Client: The target is UPF0235 protein CFH03_01348, from unclassified Alphaproteobacteria: MADSSPFSKAPGGTFLNLRLTPKASENRIGPVVTDADGEAVLKVAVTAPPEDGKANKAMIKLLAQSWRLPKIALSVKKGATGQRKTLLIDAPVAELLKRVDKNS

The starting nanobody, numbered sequentially rather than by an antibody scheme, is: EVQLVESGGGLVQPGGSLRLSCTASGMIARINVMGWYRQAPGNQRELAATITSGGATKYADSVKGRFTISRDKNTVYLQMNSLKPEDTAVYYCHLKEFPLFGPDLDYWGQGTQVTVSS

Predicted complex (target, then binder):
Amino acid sequence: MADSSPFSKAPGGTFLNLRLTPKASENRIGPVVTDADGEAVLKVAVTAPPEDGKANKAMIKLLAQSWRLPKIALSVKKGATGQRKTLLIDAPVAELLKRVDKNS
Amino acid sequence: EVQLVESGGGLVQPGGSLRLSCTASGMIARINVMGWYRQAPGNQRELAATITSGGATKYADSVKGRFTISRDKNTVYLQMNSLKPEDTAVYYCHLKEFPLFGPDLDYWGQGTQVTVSS
Repeated sequence: MADSSPFSKAPGGTFLNLRLTPKASENRIGPVVTDADGEAVLKVAVTAPPEDGKANKAMIKLLAQSWRLPKIALSVKKGATGQRKTLLIDAPVAELLKRVDKNS
Repeated sequence: EVQLVESGGGLVQPGGSLRLSCTASGMIARINVMGWYRQAPGNQRELAATITSGGATKYADSVKGRFTISRDKNTVYLQMNSLKPEDTAVYYCHLKEFPLFGPDLDYWGQGTQVTVSS
């Protein structure tokens, strides 16, 4: 309960819960917020529009560059209606967290 | 220093098969991508297939369903089935590393010729 994280272990990688805001004024990663059901969610903003998967592509590019991962290591596993998404990241959770912390 | 050792090229008839292999030696960052690019005469070098250290794959549309990339630790294999004359090219092994510190690093093999001709 005390340490809610948007990252969790997945078979062969890491799940990431995030909320994507397209058409933002700037690209941004963070902050982590708690949604209505108590789950931790990483907020991500991209300037790209939502149409034709452009925002999703921009999101993957932004995260891959920031966390120094190959883009093919990130995929959308589950997209709920609206902006809430679950990504699968092909990296061990411990390695990914080091990269997230280094960038903070 | 990372070194890439390739093998498996050659001459084959249309419809035939070849298997390429490439082994990376030396200290290699945990997060990395290995794969194969190809270059036909007069063309730019283009992706054929890649695989991450965690097993995620990507293929060029022109080879999907015919080529299969696989990986055992630091050795990558490209199984090429149903070969066409259009697959004739020099195939280059590629390693890209994503270290925790420092820049991303790219390494290329010397290339191996694949020729598909009757």

Consultant: Every structure and every effect on binding discussed here is computed, not measured.

Client: What does p.Leu100Phe do in the binder's CDR3?

Consultant: It is predicted to bind more weakly than the starting design, which remains our reference, the best so far. Leu100 rests against target Lys98 and Arg99 and makes a backbone hydrogen bond to target Lys102. Phenylalanine lies against the same residues, but its backbone bond goes to target Arg68, and binder Asp104 loses its salt bridge to that arginine. Fitting the ring in may disturb the rest of the loop.

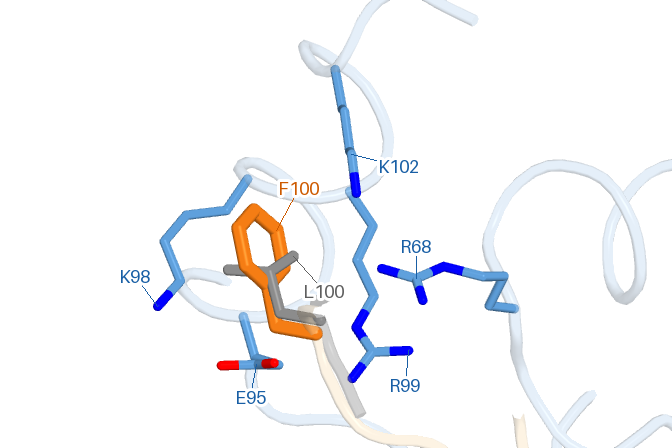
The p.Leu100Phe site, with the old side chain gray, the new one orange, and target Arg68, Glu95, Lys98, Arg99 and Lys102 blue. Only one of the repeated predictions is pictured each time, with dashes for its possible hydrogen bonds; the text follows the consensus of the predictions, so the two can differ.

Client: And p.Phe98Tyr, in the same loop?

Consultant: That is predicted to be severely damaging. Phe98 sits against target Arg68, Leu69 and Pro70, with a backbone hydrogen bond to target Arg99. The tyrosine design has no reliable modelled placement. Perhaps this patch offers the added hydroxyl neither room nor a partner.

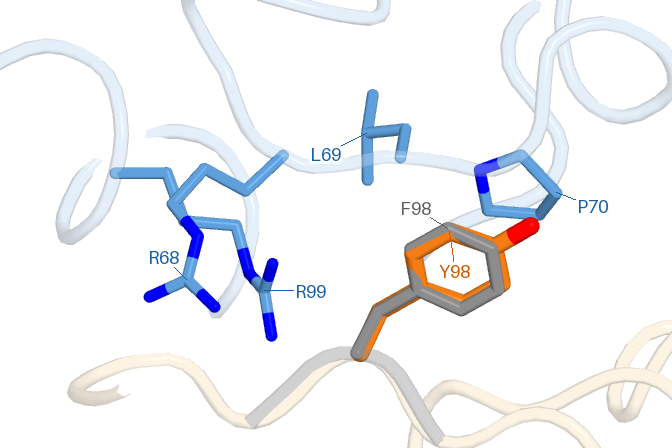
The p.Phe98Tyr variant laid onto the reference pose, beside target Arg68, Leu69, Pro70 and Arg99.

Client: What about p.Phe101Asn, also in CDR3?

Consultant: It outperforms the reference in silico and takes its place. Phenylalanine leans on target Lys102, whereas asparagine hydrogen-bonds to it, and binder Arg30 gains contact with target Pro92. A small polar amide plausibly suits the charged lysine better than a hydrophobic ring does.

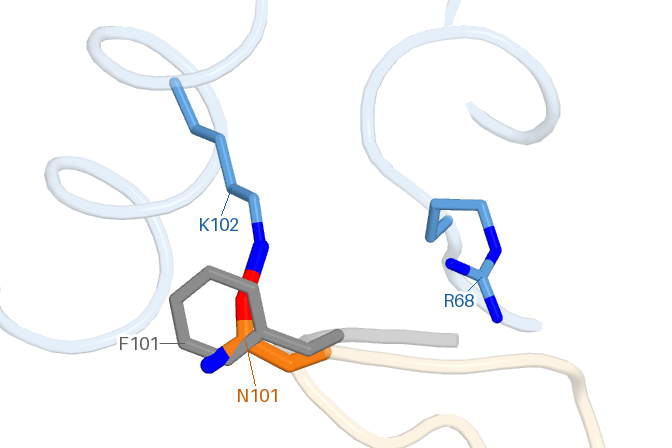
The p.Phe101Asn site with target Arg68 and Lys102.

Client: With Asn101 in place, how does p.Gly54Tyr+p.Leu100Asp fare?

Consultant: It is a poorer predicted binder, so neither mutation is kept. In CDR2, Gly54 only grazes target Asp90, while tyrosine covers Asp90, Ala91 and Pro92. Asp100 keeps the backbone bond to target Lys102, but gives up leucine's packing against target Lys98 and Arg99 and puts a negative charge near target Glu95. Binder Arg30 also loses target Pro92. Repulsion is a plausible cost, though the mutations' effects cannot be separated.

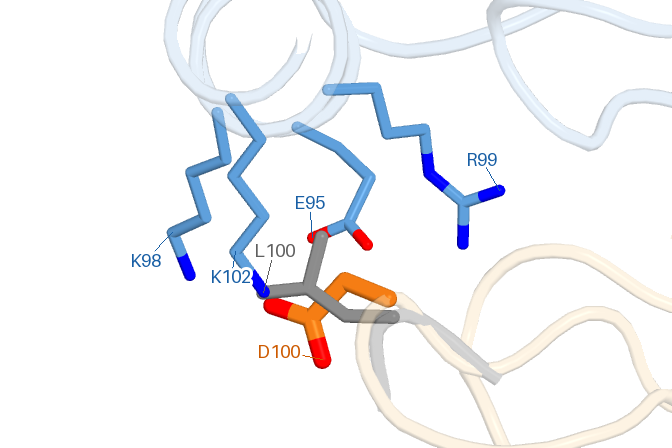
The p.Leu100Asp site with target Glu95, Lys98, Arg99 and Lys102.

Client: What happens with p.Ile31Tyr in CDR1?

Consultant: The design is predicted to bind far more weakly. Ile31 nestles among target Leu69, Pro70, Ala91, Glu95 and Arg99. With tyrosine, no dependable complex emerges, which suggests that a long aromatic side chain fits this partly hydrophobic site poorly.

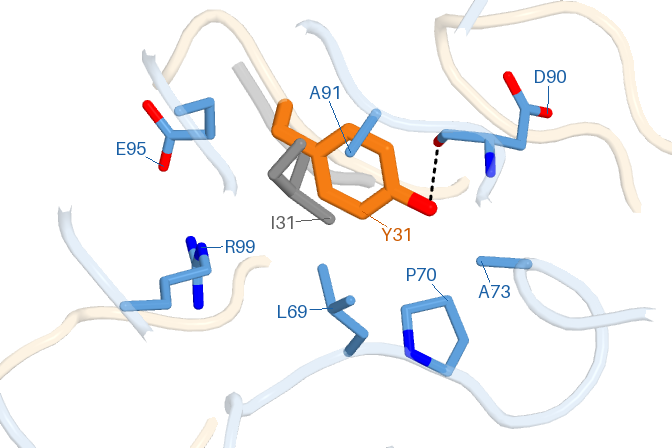
The p.Ile31Tyr site with target Leu69, Pro70, Ala73, Asp90, Ala91, Glu95 and Arg99.

Client: And p.Gly54Ile in CDR2?

Consultant: It underperforms in silico. Isoleucine turns glycine's glancing touch on target Asp90 into real packing, yet binder Leu100 loses its backbone bond to target Lys102. Bulk here may shift the binder enough to cost an interaction in another loop.

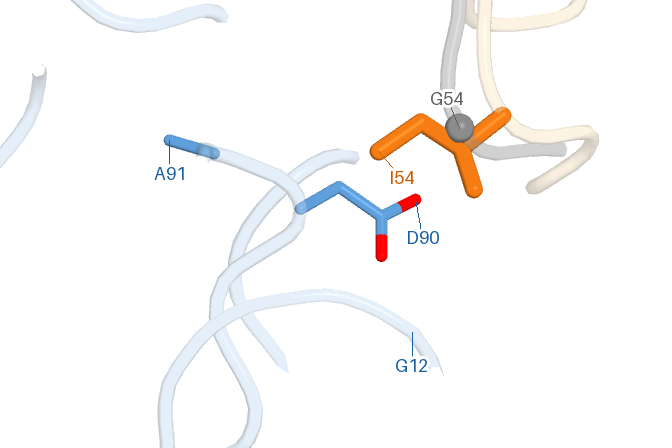
The p.Gly54Ile site with target Gly12, Asp90 and Ala91.

Client: Back in CDR3, what does p.Phe98Val give?

Consultant: A much poorer predicted binder, whose position on the target is uncertain. Valine is hydrophobic, but probably too short to replace the ring across target Arg68, Leu69 and Pro70. Taken with the tyrosine result, this points to a site that is particular about both size and polarity.

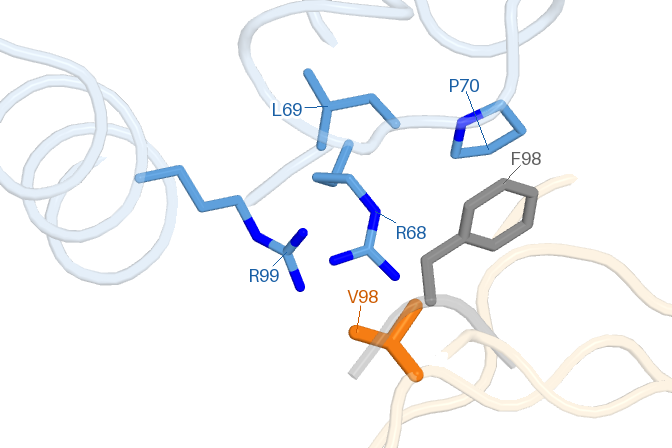
The p.Phe98Val variant laid onto the reference pose, beside target Arg68, Leu69, Pro70 and Arg99.

Client: How about p.Ile31Asn in CDR1?

Consultant: It is predicted to be highly damaging, leaving no trustworthy pose. Asparagine is close to isoleucine in size, so excess bulk is an unlikely cause. More probably, its amide is costly to bury against target Leu69, Pro70 and Ala91, where isoleucine supplies a nonpolar surface.

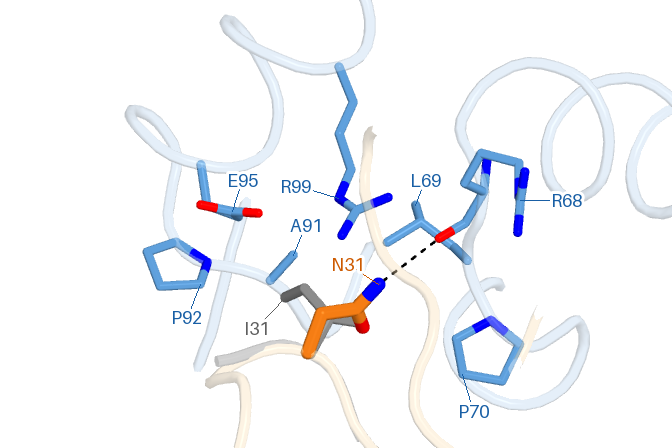
The p.Ile31Asn site with target Arg68, Leu69, Pro70, Ala91, Pro92, Glu95 and Arg99.

Client: What of p.Gly54Lys+p.Gly102Tyr, spanning CDR2 and CDR3?

Consultant: The pair underperforms badly in silico. In the reference, Gly54 brushes target Asp90 and Gly102 makes a backbone hydrogen bond to target Arg68. Lysine could in principle pair with the aspartate, but the design cannot be placed with confidence. Either glycine may be needed for its small size or flexibility.

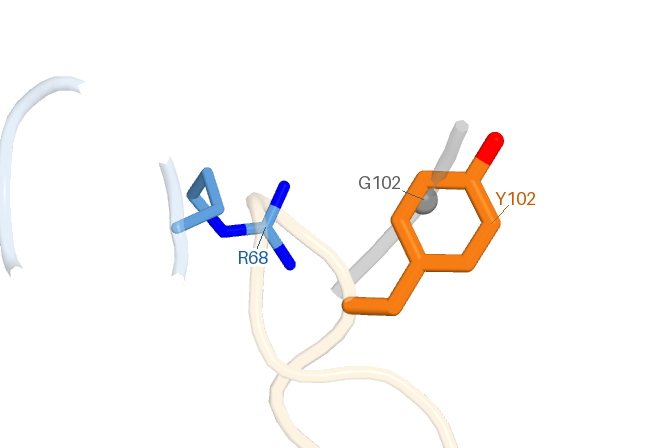
The p.Gly102Tyr site, with the variant laid onto the reference pose beside target Arg68.

Client: And p.Pro103Gly in CDR3?

Consultant: That design is predicted to bind much more weakly, with no well-defined pose. Pro103 hardly meets target Arg68, so direct contacts do not explain the loss. Proline restricts the backbone and glycine frees it, so Pro103 may hold the loop in shape.

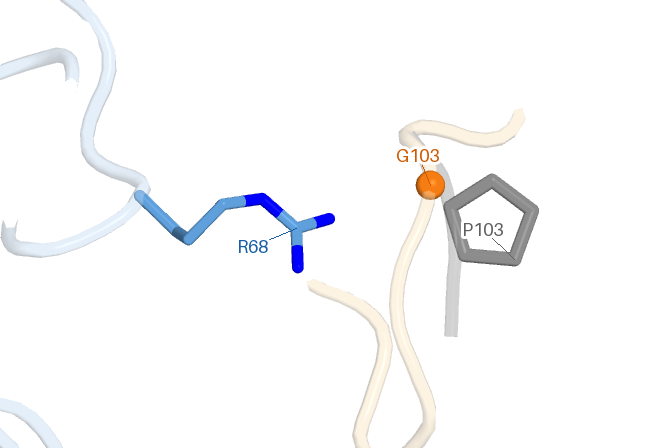
The p.Pro103Gly variant laid onto the reference pose, beside target Arg68.

Client: How does p.Leu100Arg+p.Asp104Tyr do, both in CDR3?

Consultant: It is predicted to bind more tightly and becomes the reference. Arg100 keeps leucine's packing against target Lys98 and Arg99, and also reaches target Glu95 to form a salt bridge, despite the nearby positive charge of Lys98. Its backbone bond goes to target Arg68 instead of Lys102. Tyr104 lies against Arg68, replacing aspartate's salt bridge. Arginine's long stem and charged tip seem suited to this mixed surface, but the gain belongs to the pair.

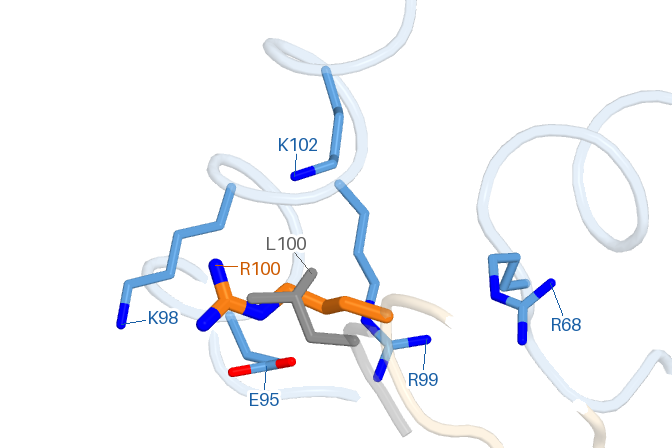
The p.Leu100Arg site with target Arg68, Glu95, Lys98, Arg99 and Lys102.

Client: From there, what does p.Tyr104Arg do?

Consultant: It makes a far poorer predicted binder. Arginine hydrogen-bonds to the backbone of target Ala64, but sets a positive charge beside target Arg68, where tyrosine offers packing. Binder Ile31 also loses target Ala91, and binder Arg100 loses its packing and salt bridge with target Glu95. Local repulsion may unsettle the wider interface, and Tyr104 stays.

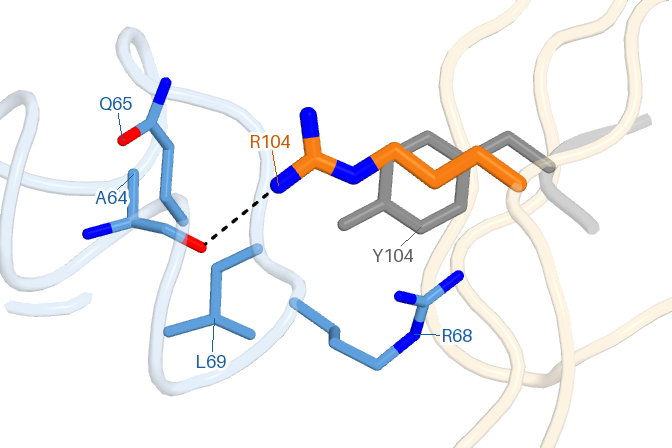
The p.Tyr104Arg site with target Ala64, Gln65, Arg68 and Leu69.

Client: What about p.Arg30Val in CDR1?

Consultant: It is predicted to be advantageous and is carried forward. In the current reference, Arg30 only skims target Pro92, whereas valine settles against both Pro92 and Glu95. A compact, branched side chain probably fits the proline ring and the glutamate's carbon stem better than a long, flexible one.

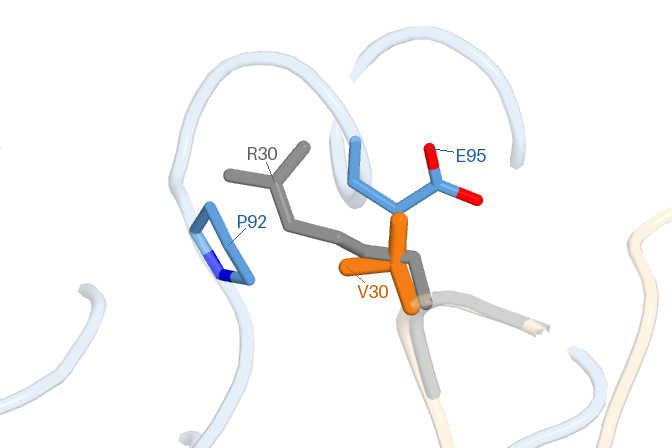
The p.Arg30Val site with target Pro92 and Glu95.

Client: And p.Gly102Gln in CDR3?

Consultant: This design is predicted to bind more weakly. Both residues make the backbone hydrogen bond to target Arg68, so the contacts leave the drop unexplained. The loop may prefer a conformation that glycine adopts more easily.

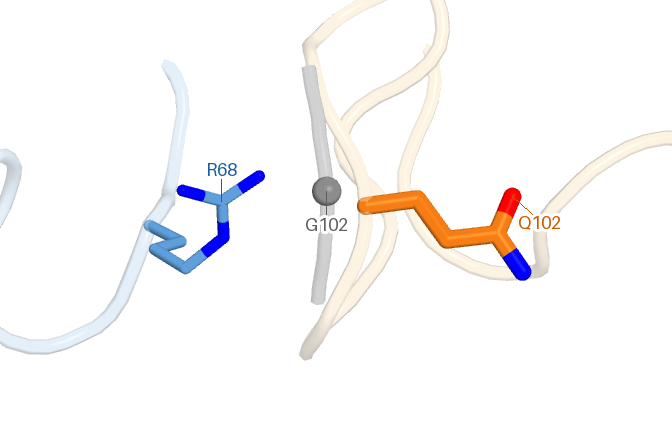
The p.Gly102Gln site with target Arg68.

Client: How does p.Thr57His fare in CDR2?

Consultant: It is a better predicted binder and the new reference. Thr57 has only marginal contact with target Ile72, and histidine has no consistent target contact at all. However, binder Thr52 now packs against target Ala73, so the benefit may be indirect, through how CDR2 sits.

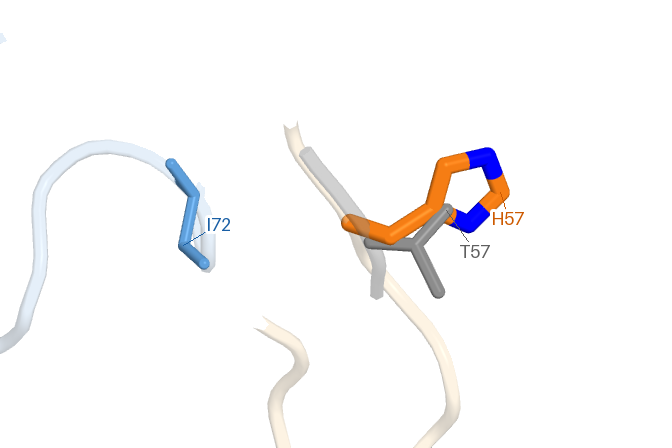
The p.Thr57His site with target Ile72.

Client: What does p.Ala56Phe+p.Arg100Leu do, in CDR2 and CDR3?

Consultant: It is predicted to be tolerated, with about the same binding, so the reference stands. Ala56 scarcely reaches target Ile72 and Asp90, while phenylalanine spreads over Ile72, Ala73, Leu88 and Asp90. Binder Lys58 meanwhile loses contact with Ile72. Leu100 gives up the salt bridge to target Glu95 and the contact with Lys98, packing against target Arg99 and Lys102 with backbone bonds to Arg68 and Lys102. Gains and losses may cancel, or both mutations may matter little.

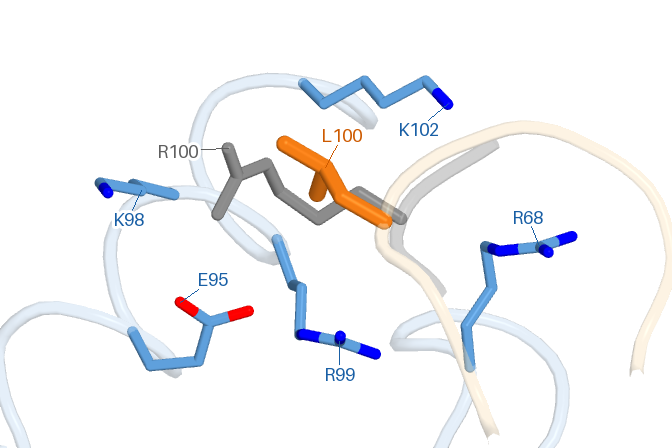
The p.Arg100Leu site with target Arg68, Glu95, Lys98, Arg99 and Lys102.

Client: Which design is best overall?

Consultant: The one carrying p.Arg30Val+p.Thr57His+p.Leu100Arg+p.Phe101Asn+p.Asp104Tyr. It is predicted to bind far more tightly than the start, with a confidently modelled interface. Its sequence is: EVQLVESGGGLVQPGGSLRLSCTASGMIAVINVMGWYRQAPGNQRELAATITSGGAHKYADSVKGRFTISRDKNTVYLQMNSLKPEDTAVYYCHLKEFPRNGPYLDYWGQGTQVTVSS

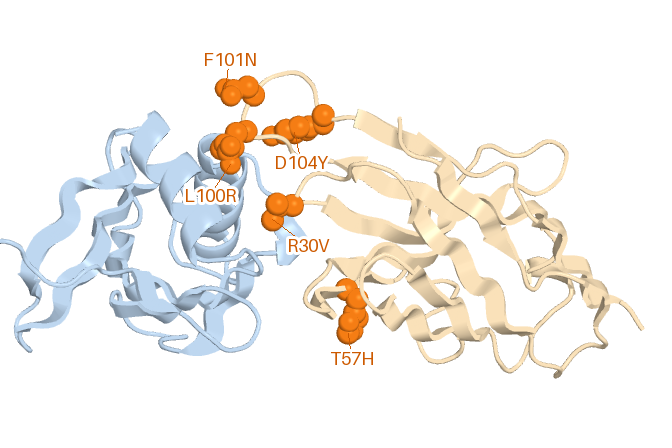
The whole final complex, with the target pale blue, the binder pale orange, and side chains that differ from the start as orange spheres.

Client: So what does this target want from a binder?

Consultant: The predictions favor a closely fitted hydrophobic core over target Leu69 and Pro70, made of the binder's branched, aliphatic Ile31 and the plain aromatic ring of Phe98. Beside it, binder Val33, Thr52 and Lys58 contact target Ile72, and Thr52 hydrogen-bonds to target Asp90, though no mutation tests these positions.

Around that core, they favor a compact valine at binder position 30 against target Pro92, a polar asparagine at 101 for target Lys102, and histidine at 57, probably acting indirectly. They also favor binder Arg100 and Tyr104 together, the first pairing with target Glu95 and the second lying against target Arg68. Binder Gly54, Gly102 and Pro103 are best retained, apparently for fit and loop shape.

The predictions disfavor bulky or polar replacements for binder Ile31, a shorter or hydroxyl-bearing replacement for Phe98, phenylalanine at 100, and a positive charge at 104 beside target Arg68. Less certainly, they also argue against a negative charge at 100 near target Glu95.